# Reshaping an antibody Fv against a Leucobacter DUF3892 protein

Our starting design was an antibody Fv, a paired heavy and light variable domain, modelled against one face of a DUF3892 domain-containing protein from an unclassified Leucobacter. Nothing here was measured: every structure and every effect on binding was a computed prediction.

The target, possibly one domain of the full protein: MMFEITAVRYGGARKTEQTITRYQLRNPETGVVSEADKETLVEWVDAGTRAYVGDGPDRAWLRVVRSFPNYLRTQADADEKNNLTSLAEF

The starting design: VH: QVQLQQSGADLVRPGASVKLSCTASGFTIKNDDMHWVKQRPEQGLEWIGRIDTKNGETKYAPKFQDKATLTADTSSNTAYLQLSSLTSEDTAVYYCGRQYYGFSWGQGTTLTVSS VL: DIVMTQSQKLMSTSVGDRVSITCKASQIVDFFLAWYQQKPGQSPKPLIYLASSRETGVPDRFTGSGSGTDFTLTINNVQSDDLADYFCLQTDSVPLTFGAGTKLELK

Here is the predicted structure of the unmutated complex.
Amino acid sequence: MMFEITAVRYGGARKTEQTITRYQLRNPETGVVSEADKETLVEWVDAGTRAYVGDGPDRAWLRVVRSFPNYLRTQADADEKNNLTSLAEF
Amino acid sequence: QVQLQQSGADLVRPGASVKLSCTASGFTIKNDDMHWVKQRPEQGLEWIGRIDTKNGETKYAPKFQDKATLTADTSSNTAYLQLSSLTSEDTAVYYCGRQYYGFSWGQGTTLTVSS
Amino acid sequence: DIVMTQSQKLMSTSVGDRVSITCKASQIVDFFLAWYQQKPGQSPKPLIYLASSRETGVPDRFTGSGSGTDFTLTINNVQSDDLADYFCLQTDSVPLTFGAGTKLELK
């Protein structure tokens, strides 16, 4: 299963990939919008779910960062336009 | 408030084509997926397909792939469902919908295909 | 295609009762399940998305539960305004598929 991340919600005043607590998801196959908390999305990505930011060929894929707690970040994107912290908040 | 206004009822002959419209207000369709659903009393609700208005990509239910064509015009904030080679099986109410968690549905368009 | 089965086609109830409407998927859909209400001559009204989340403006006497393949819409303290058709929709995979519906009527 594959999800586009379209918006994020932070748990506090700092806006970093680590402080995101919820994700707005779009399934690009069905066009269905949903949401998941960080713990759930980390579990899904660990289990092989693919998640990304951006459109078409410029997608930036998410990976789990091992930390306390684990969190998600986009893989390197030299343009910086396809990262989690550039998304709208919801 | 989000609203979807659909084109009015239509009566058409078998073999013709028709293009149904769905105009959005309260949001712009350019960043959404627009869905279409067919409803008949005996067959219930059937999902026709959806269009990704950002890039024009479509997905259709298999039974509608040769029947339906979804398009969108973001400048008029309008999605379209074209139905071709009409038969009596195409007589139904057609809904458009914005899926954003749950569906925001249009009021429906009644299409009658009459011999 | 995922088949959504609502085994109860018609349910008779009384005002104030508790009613449970079931929906079963032929494959695992996790929590990608919605519930809709439809009254004659009207478009469907969304009630529940993601199996258990209520849409804005839906009374808390409507609750959705279940995950995987087995789902339930429960209506507590049924009101006369709740008399309608209820159907589920799986939103896990293309094509999106609806249950055939359950009609709720007064005894």

Binder residues carry the prefix H: for the heavy chain or L: for the light chain, and residues without a prefix belong to the target. Numbering is sequential along each chain and follows no antibody scheme.

The Fv sat over two target strands and the loop joining them, from Q24 to about E35. On the polar side, H:D33 and H:D52 formed salt bridges with R26, H:K54 with E4 and D55, and H:K59 with E29, while H:R50 hydrogen-bonded to the backbone of P28 and E29. CDR-H3 lay along the strands, with H:Q99 against V32 and both H:Y100 and H:Y101 bonded to Q24. From the light chain, CDR-L3 covered T30 and V32, and L:F31 and L:F32 met W44 on a helix.

Each mutant was compared with the parent sequence, meaning the best design up to that point.

## D to L at position L:92

Upon substitution of D to L at position L:92, the complex was predicted to form about as readily, so we kept the parent sequence. In CDR-L3, the aspartate had only grazed M1, N27 and T30, and the leucine did the same. Elsewhere, H:Q99 lost its hydrogen bond to the V33 backbone. A greasy side chain apparently had little to offer while it stayed so loosely engaged.

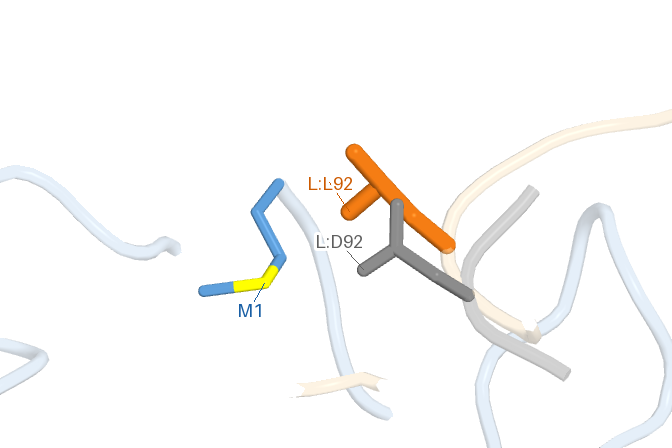
D to L at position L:92 beside M1, with the old side chain gray, the new one orange and target residues blue, as in all the close-ups. The close-ups each come from a single predicted structure, whose polar contacts are dashed; some don't hold up in repeat predictions, and the text doesn't count them.

## L to R at position L:50 and D to E at position L:92

The mutant with L to R at position L:50 and D to E at position L:92 was predicted to bind less tightly than the parent sequence. In CDR-L2, the leucine had rested on S34, whereas the arginine bonded to the E35 backbone. The longer glutamate reached M1, and L:Y49 gained a hydrogen bond to E35, but H:Y101 slipped off V33 and L:V94 off E29. The new polar contacts may not have repaid the cost of taking charged groups out of water.

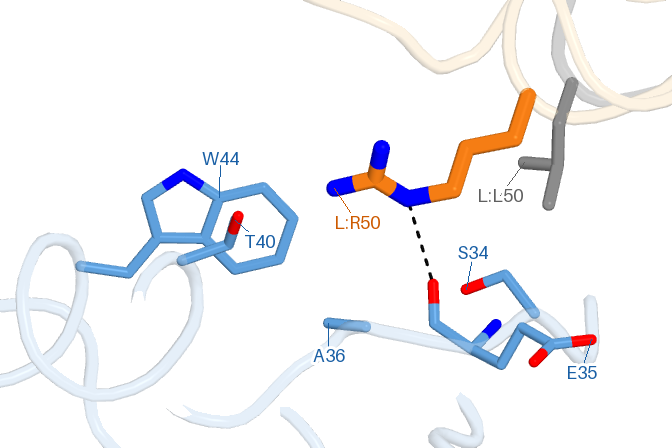
L to R at position L:50, with target residues S34, E35, A36, T40 and W44.

## R to K at position H:50 and Y to F at positions H:100 and H:101

Applied together, R to K at position H:50 and Y to F at positions H:100 and H:101 yielded a far looser predicted binder. These looked like conservative substitutions, yet the mutant could not be placed reliably on the target. Lysine lacks the broad guanidinium group that arginine had offered the backbone of P28 and E29, and phenylalanine lacks the hydroxyl that suited both tyrosines to Q24. Lost hydrogen bonding was a plausible cause, though we could not say at which position.

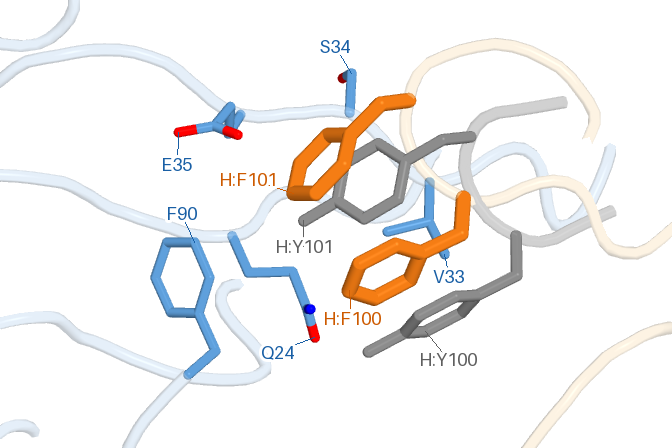
Y to F at positions H:100 and H:101, with target residues Q24, V33, S34, E35 and F90.

## K to L at position H:59, Q to N at position H:99 and S to K at position L:93

Against this target, K to L at position H:59, Q to N at position H:99 and S to K at position L:93 made for a much worse predicted binder. No dependable arrangement of the complex emerged. Leucine could not keep the lysine's salt bridge with E29, asparagine shortened a side chain that had leaned on V32, and the new lysine put a charge where serine had just brushed T30. Any of these might have contributed.

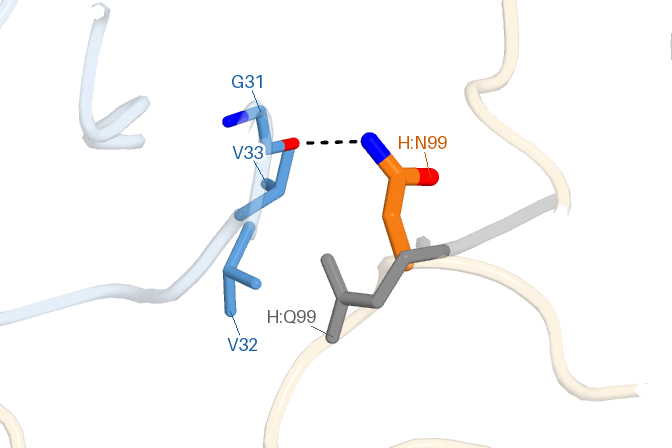
Q to N at position H:99, with target residues G31, V32 and V33.

## D to S at position H:33 and F to G at position L:31

With D to S at position H:33 and F to G at position L:31, we likely had a far poorer binder than the parent sequence. The model left its placement uncertain. In CDR-H1, the aspartate had paired with R26 and touched G31, while in CDR-L1 the phenylalanine had lain against W44. A charge pair and an aromatic contact were removed at once, so their shares of the loss could not be separated.

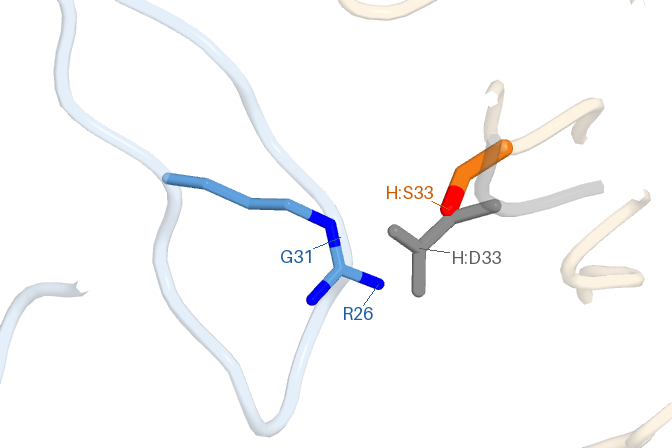
D to S at position H:33, with target residues R26 and G31.

## F to L at position L:31 and F to Y at position L:32

Upon substitution of F to L at position L:31 and F to Y at position L:32, the complex was predicted to form far less readily. There was no trustworthy model of the new contacts. Both phenylalanines had touched W44, and L:F32 had also met F3. Leucine gave up a flat ring, and tyrosine brought a hydroxyl to a largely nonpolar patch, which may be particular about both shape and polarity.

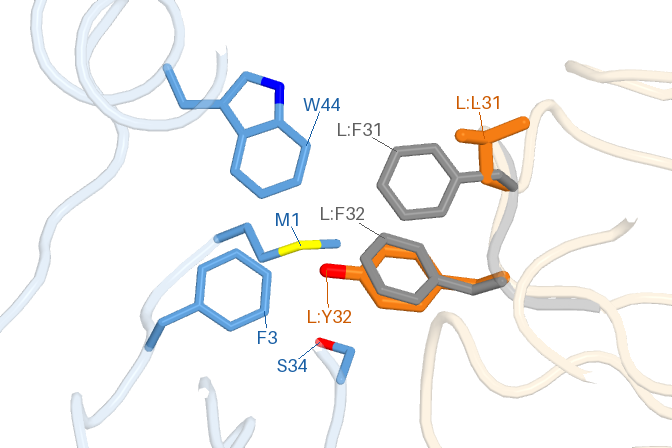
F to L at position L:31 and F to Y at position L:32, laid onto the earlier design's pose, with target residues M1, F3, S34 and W44.

## S to N at position L:93 and L to S at position L:96

The mutant carrying S to N at position L:93 and L to S at position L:96 was expected to bind much less tightly than the parent sequence. It found no convincing position on the target. L:S93 had been marginal to the interface, but L:L96 had covered T30 and V32. Replacing that leucine with a small polar residue was the more natural suspect, although it was never tested alone.

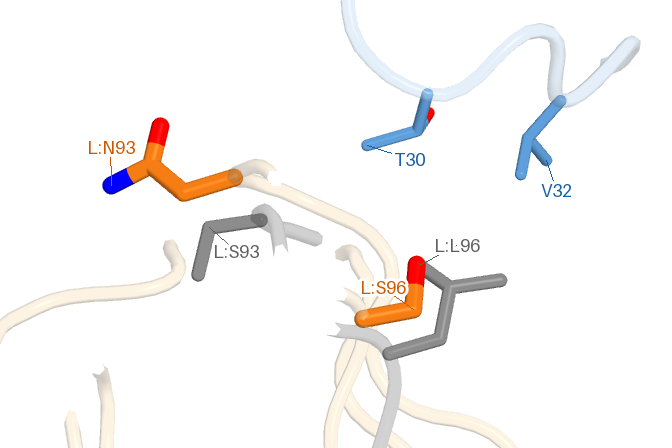
S to N at position L:93 and L to S at position L:96, with target residues T30 and V32.

## K to Y at position H:59

Applied by itself, K to Y at position H:59 yielded a far looser predicted binder. Here a single substitution in CDR-H2 was enough to leave the binding mode unresolved. The lysine had lain along E29 and formed a salt bridge with it, which neither tyrosine nor the earlier leucine could reproduce. We inferred that this position was best served by a flexible, positively charged side chain.

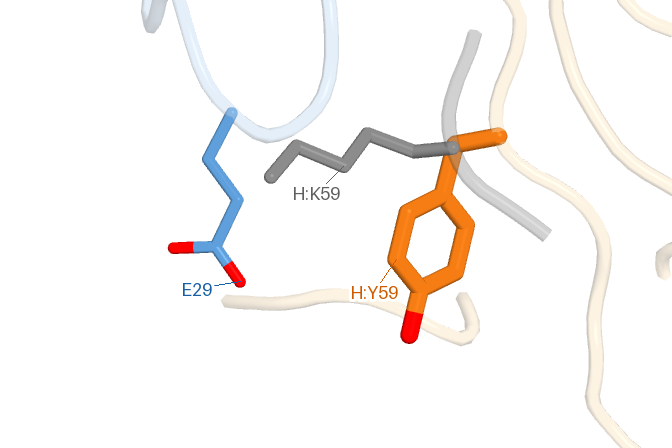
K to Y at position H:59, with target residue E29.

## Q to I at position H:99, T to L at position L:91 and S to D at position L:93

Against the target, Q to I at position H:99, T to L at position L:91 and S to D at position L:93 made for a better predicted binder, and this became the parent sequence. Glutamine and threonine had both touched V32, and isoleucine and leucine now did so with purely hydrocarbon side chains. H:I99 also bonded to V33, backbone to backbone, while L:D93 stayed as peripheral to T30 as the serine had been.

A more hydrophobic setting for V32 was a reasonable explanation, though no single substitution could take the credit. The gain came even though H:Y101 no longer rested on V33, L:L50 on S34, or L:V94 on E29.

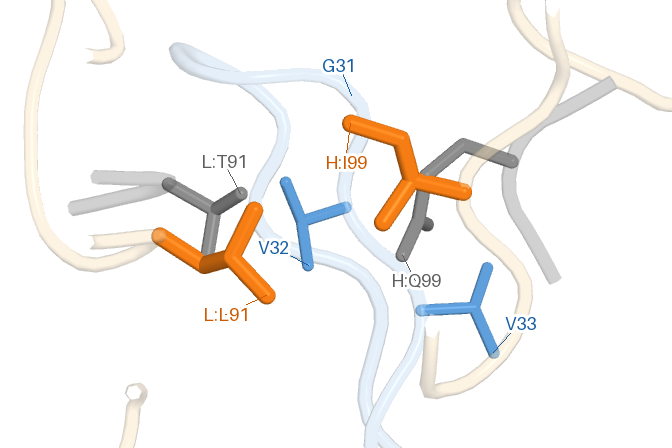
Q to I at position H:99 and T to L at position L:91, with target residues G31, V32 and V33.

## Y to M at position L:49

With Y to M at position L:49, we likely had a poorer binder than the parent sequence. This framework tyrosine had made no consistent contact with the target, and methionine only skimmed V33. The telling changes were elsewhere: H:Y101 lost its hydrogen bonds to Q24 and the V33 backbone, although L:F32 gained contact with M1 and L:L50 with S34. The tyrosine may have helped hold CDR-H3 in place.

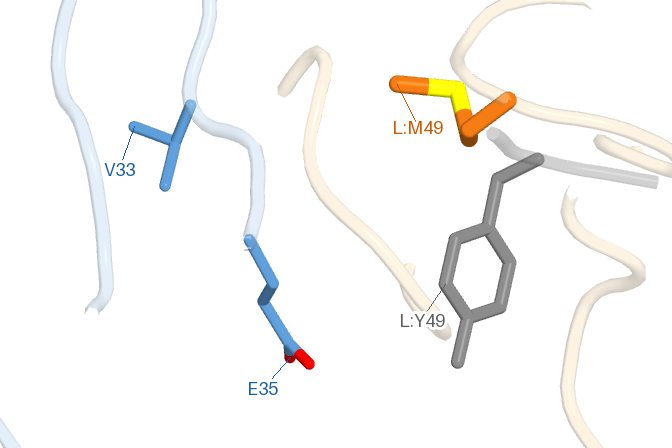
Y to M at position L:49, with target residues V33 and E35.

## I to G at position H:99 and F to R at position L:32

Upon substitution of I to G at position H:99 and F to R at position L:32, the complex was predicted to form much less readily. Glycine kept the backbone bond to V33 but had no side chain to cover V32. Arginine still touched F3 and reached M1 and N27, but it gave up W44, and H:H35 came away from G31. Thinning the hydrophobic contact at both V32 and W44 probably outweighed the additions.

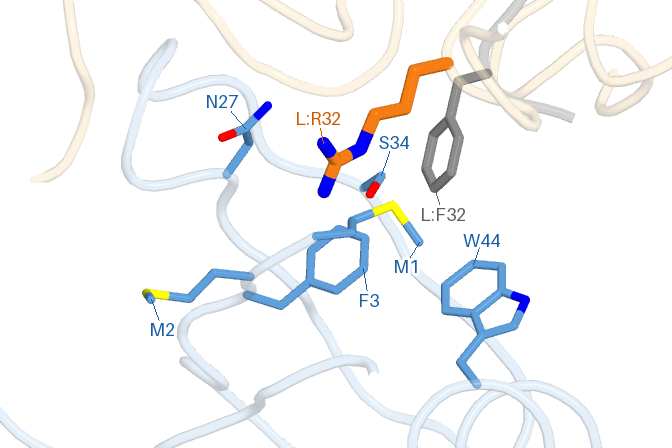
F to R at position L:32, with target residues M1, M2, F3, N27, S34 and W44.

## D to N at position H:52 and D to L at position L:92

The mutant with D to N at position H:52 and D to L at position L:92 was predicted to bind more tightly, and it replaced the parent sequence. In CDR-H2, asparagine surrendered the salt bridge with R26 and kept only a faint contact, and H:H35 lost touch with G31. Meanwhile the leucine settled against M1, a suitably nonpolar partner.

That same leucine had made no difference in the starting design. Its remodelled CDR-L3 neighbours may have seated it better, or the asparagine may have supplied the gain. Either way, the H:D52 salt bridge was dispensable in this setting.

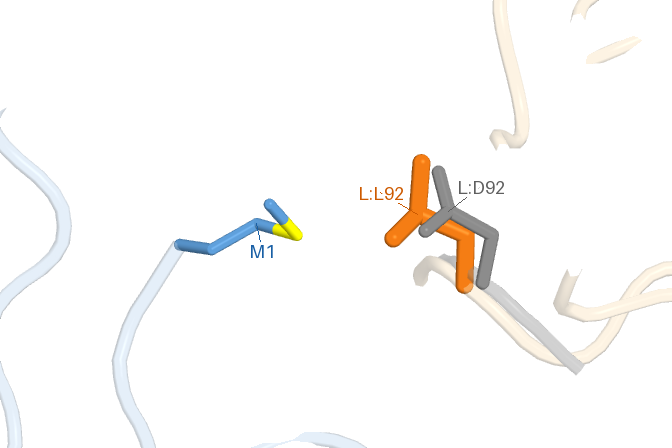
D to L at position L:92, with target residue M1.

## F to G at position H:103 and F to Q at position L:32

Applied to this binder, F to G at position H:103 and F to Q at position L:32 yielded a looser predicted binder. Glutamine touched M1 in place of F3 and W44. Neither residue at H:103 engaged the target steadily, yet H:Y100 and H:Y101 both lost their bonds to Q24, and H:Y101 left S34. Perhaps H:F103 had braced CDR-H3 from behind. New contacts from H:H35 to G31, L:L50 to S34 and L:L96 to V32 did not make up the difference.

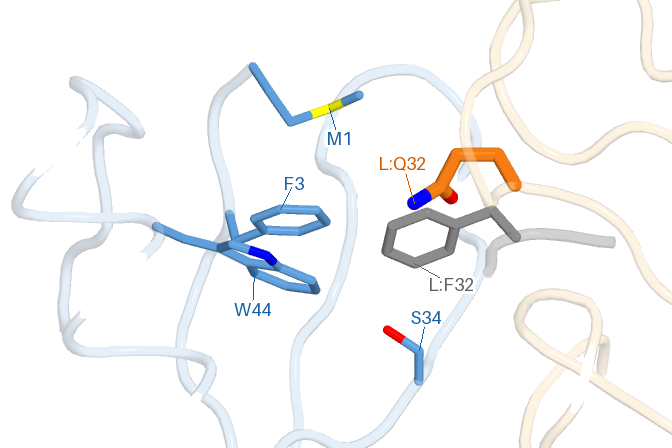
F to Q at position L:32, with target residues M1, F3, S34 and W44.

## D to Y at position L:30

Against the target, D to Y at position L:30 made for a better predicted binder, and we carried it forward as the parent sequence. In CDR-L1, the aspartate had hardly reached M1, whereas tyrosine lay against both M1 and W44. This time the gain belonged to one substitution. Presumably the ring extended the nonpolar contact begun by L:F31 and L:F32, at a spot where a short acid had little to pair with.

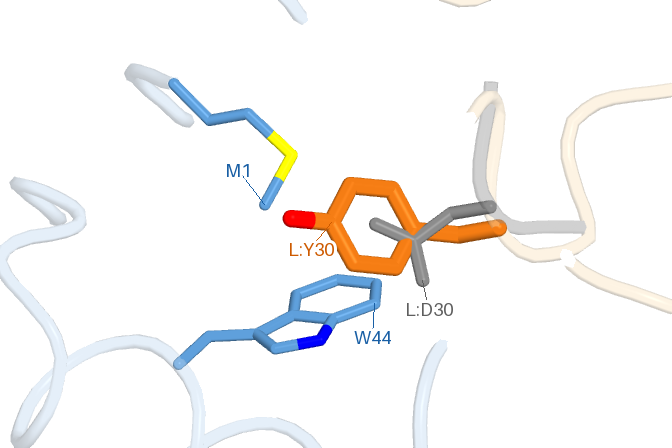
D to Y at position L:30, with target residues M1 and W44.

## D to Y at position H:33 and Y to I at position H:100

With D to Y at position H:33 and Y to I at position H:100, we likely had a poorer binder, so the parent sequence stood. The new tyrosine spread over R26 and the loop from P28 to G31, bonding to the P28 backbone, but the salt bridge with R26 was gone. Isoleucine kept contact with V33 and lost the bond to Q24.

The neighbours shifted too. H:H35 engaged T30, while H:R50 moved away from the like charge of R26, released P28 and T30, and paired with E29. The broader contact apparently did not compensate for the polar interactions given up.

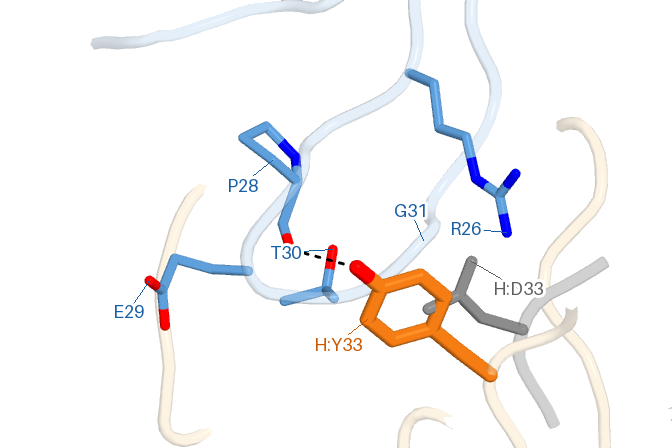
D to Y at position H:33, with target residues R26, P28, E29, T30 and G31.

## What the target wanted from a binder

The best design overall was the one that emerged from D to Y at position L:30. It differed from the start by H:N52, H:I99, L:Y30, L:L91, L:L92 and L:D93, and it was predicted to bind far better, with a confidently modelled interface.

Its sequence: VH: QVQLQQSGADLVRPGASVKLSCTASGFTIKNDDMHWVKQRPEQGLEWIGRINTKNGETKYAPKFQDKATLTADTSSNTAYLQLSSLTSEDTAVYYCGRIYYGFSWGQGTTLTVSS VL: DIVMTQSQKLMSTSVGDRVSITCKASQIVYFFLAWYQQKPGQSPKPLIYLASSRETGVPDRFTGSGSGTDFTLTINNVQSDDLADYFCLQLLDVPLTFGAGTKLELK

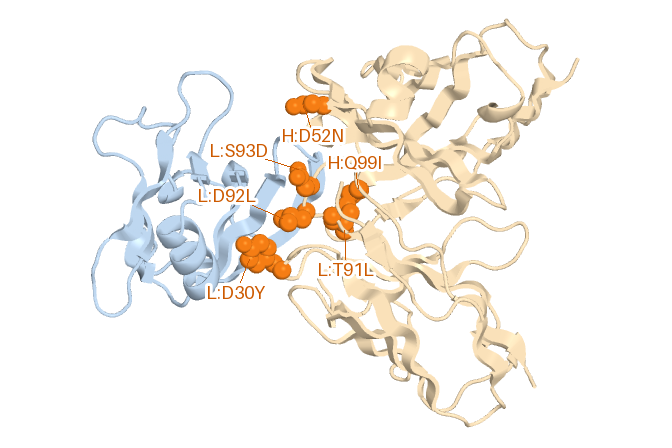
The whole final complex, with the target pale blue, the binder pale orange and the side chains that differ from the start as orange spheres.

The predictions favored hydrophobic cover in two places. V32 was flanked by the aliphatic H:I99 and L:L91, with L:V94 and L:L96 nearby on T30. The patch of M1, F3 and W44 was met by rings at L:Y30, L:F31 and L:F32, helped by L:L92 on M1.

Around that cover, they favored specific polar partners: a positive charge at H:59 for E29, an acid at H:33 for R26, arginine at H:50 for the loop backbone, and tyrosines at H:100 and H:101 for Q24. H:I99 and H:Y101 also tied their backbones to V33. The evidence was most direct for H:K59 and L:Y30, since most other positions changed only in combination.

The predictions argued against removing the charge at H:59 or replacing L:Y49, even though that tyrosine made no steady target contact. More tentatively, they discouraged polar substitutions at L:32, shrinking L:F31, L:L96 or H:I99, and trading an established salt bridge or hydrogen bond simply for more contact.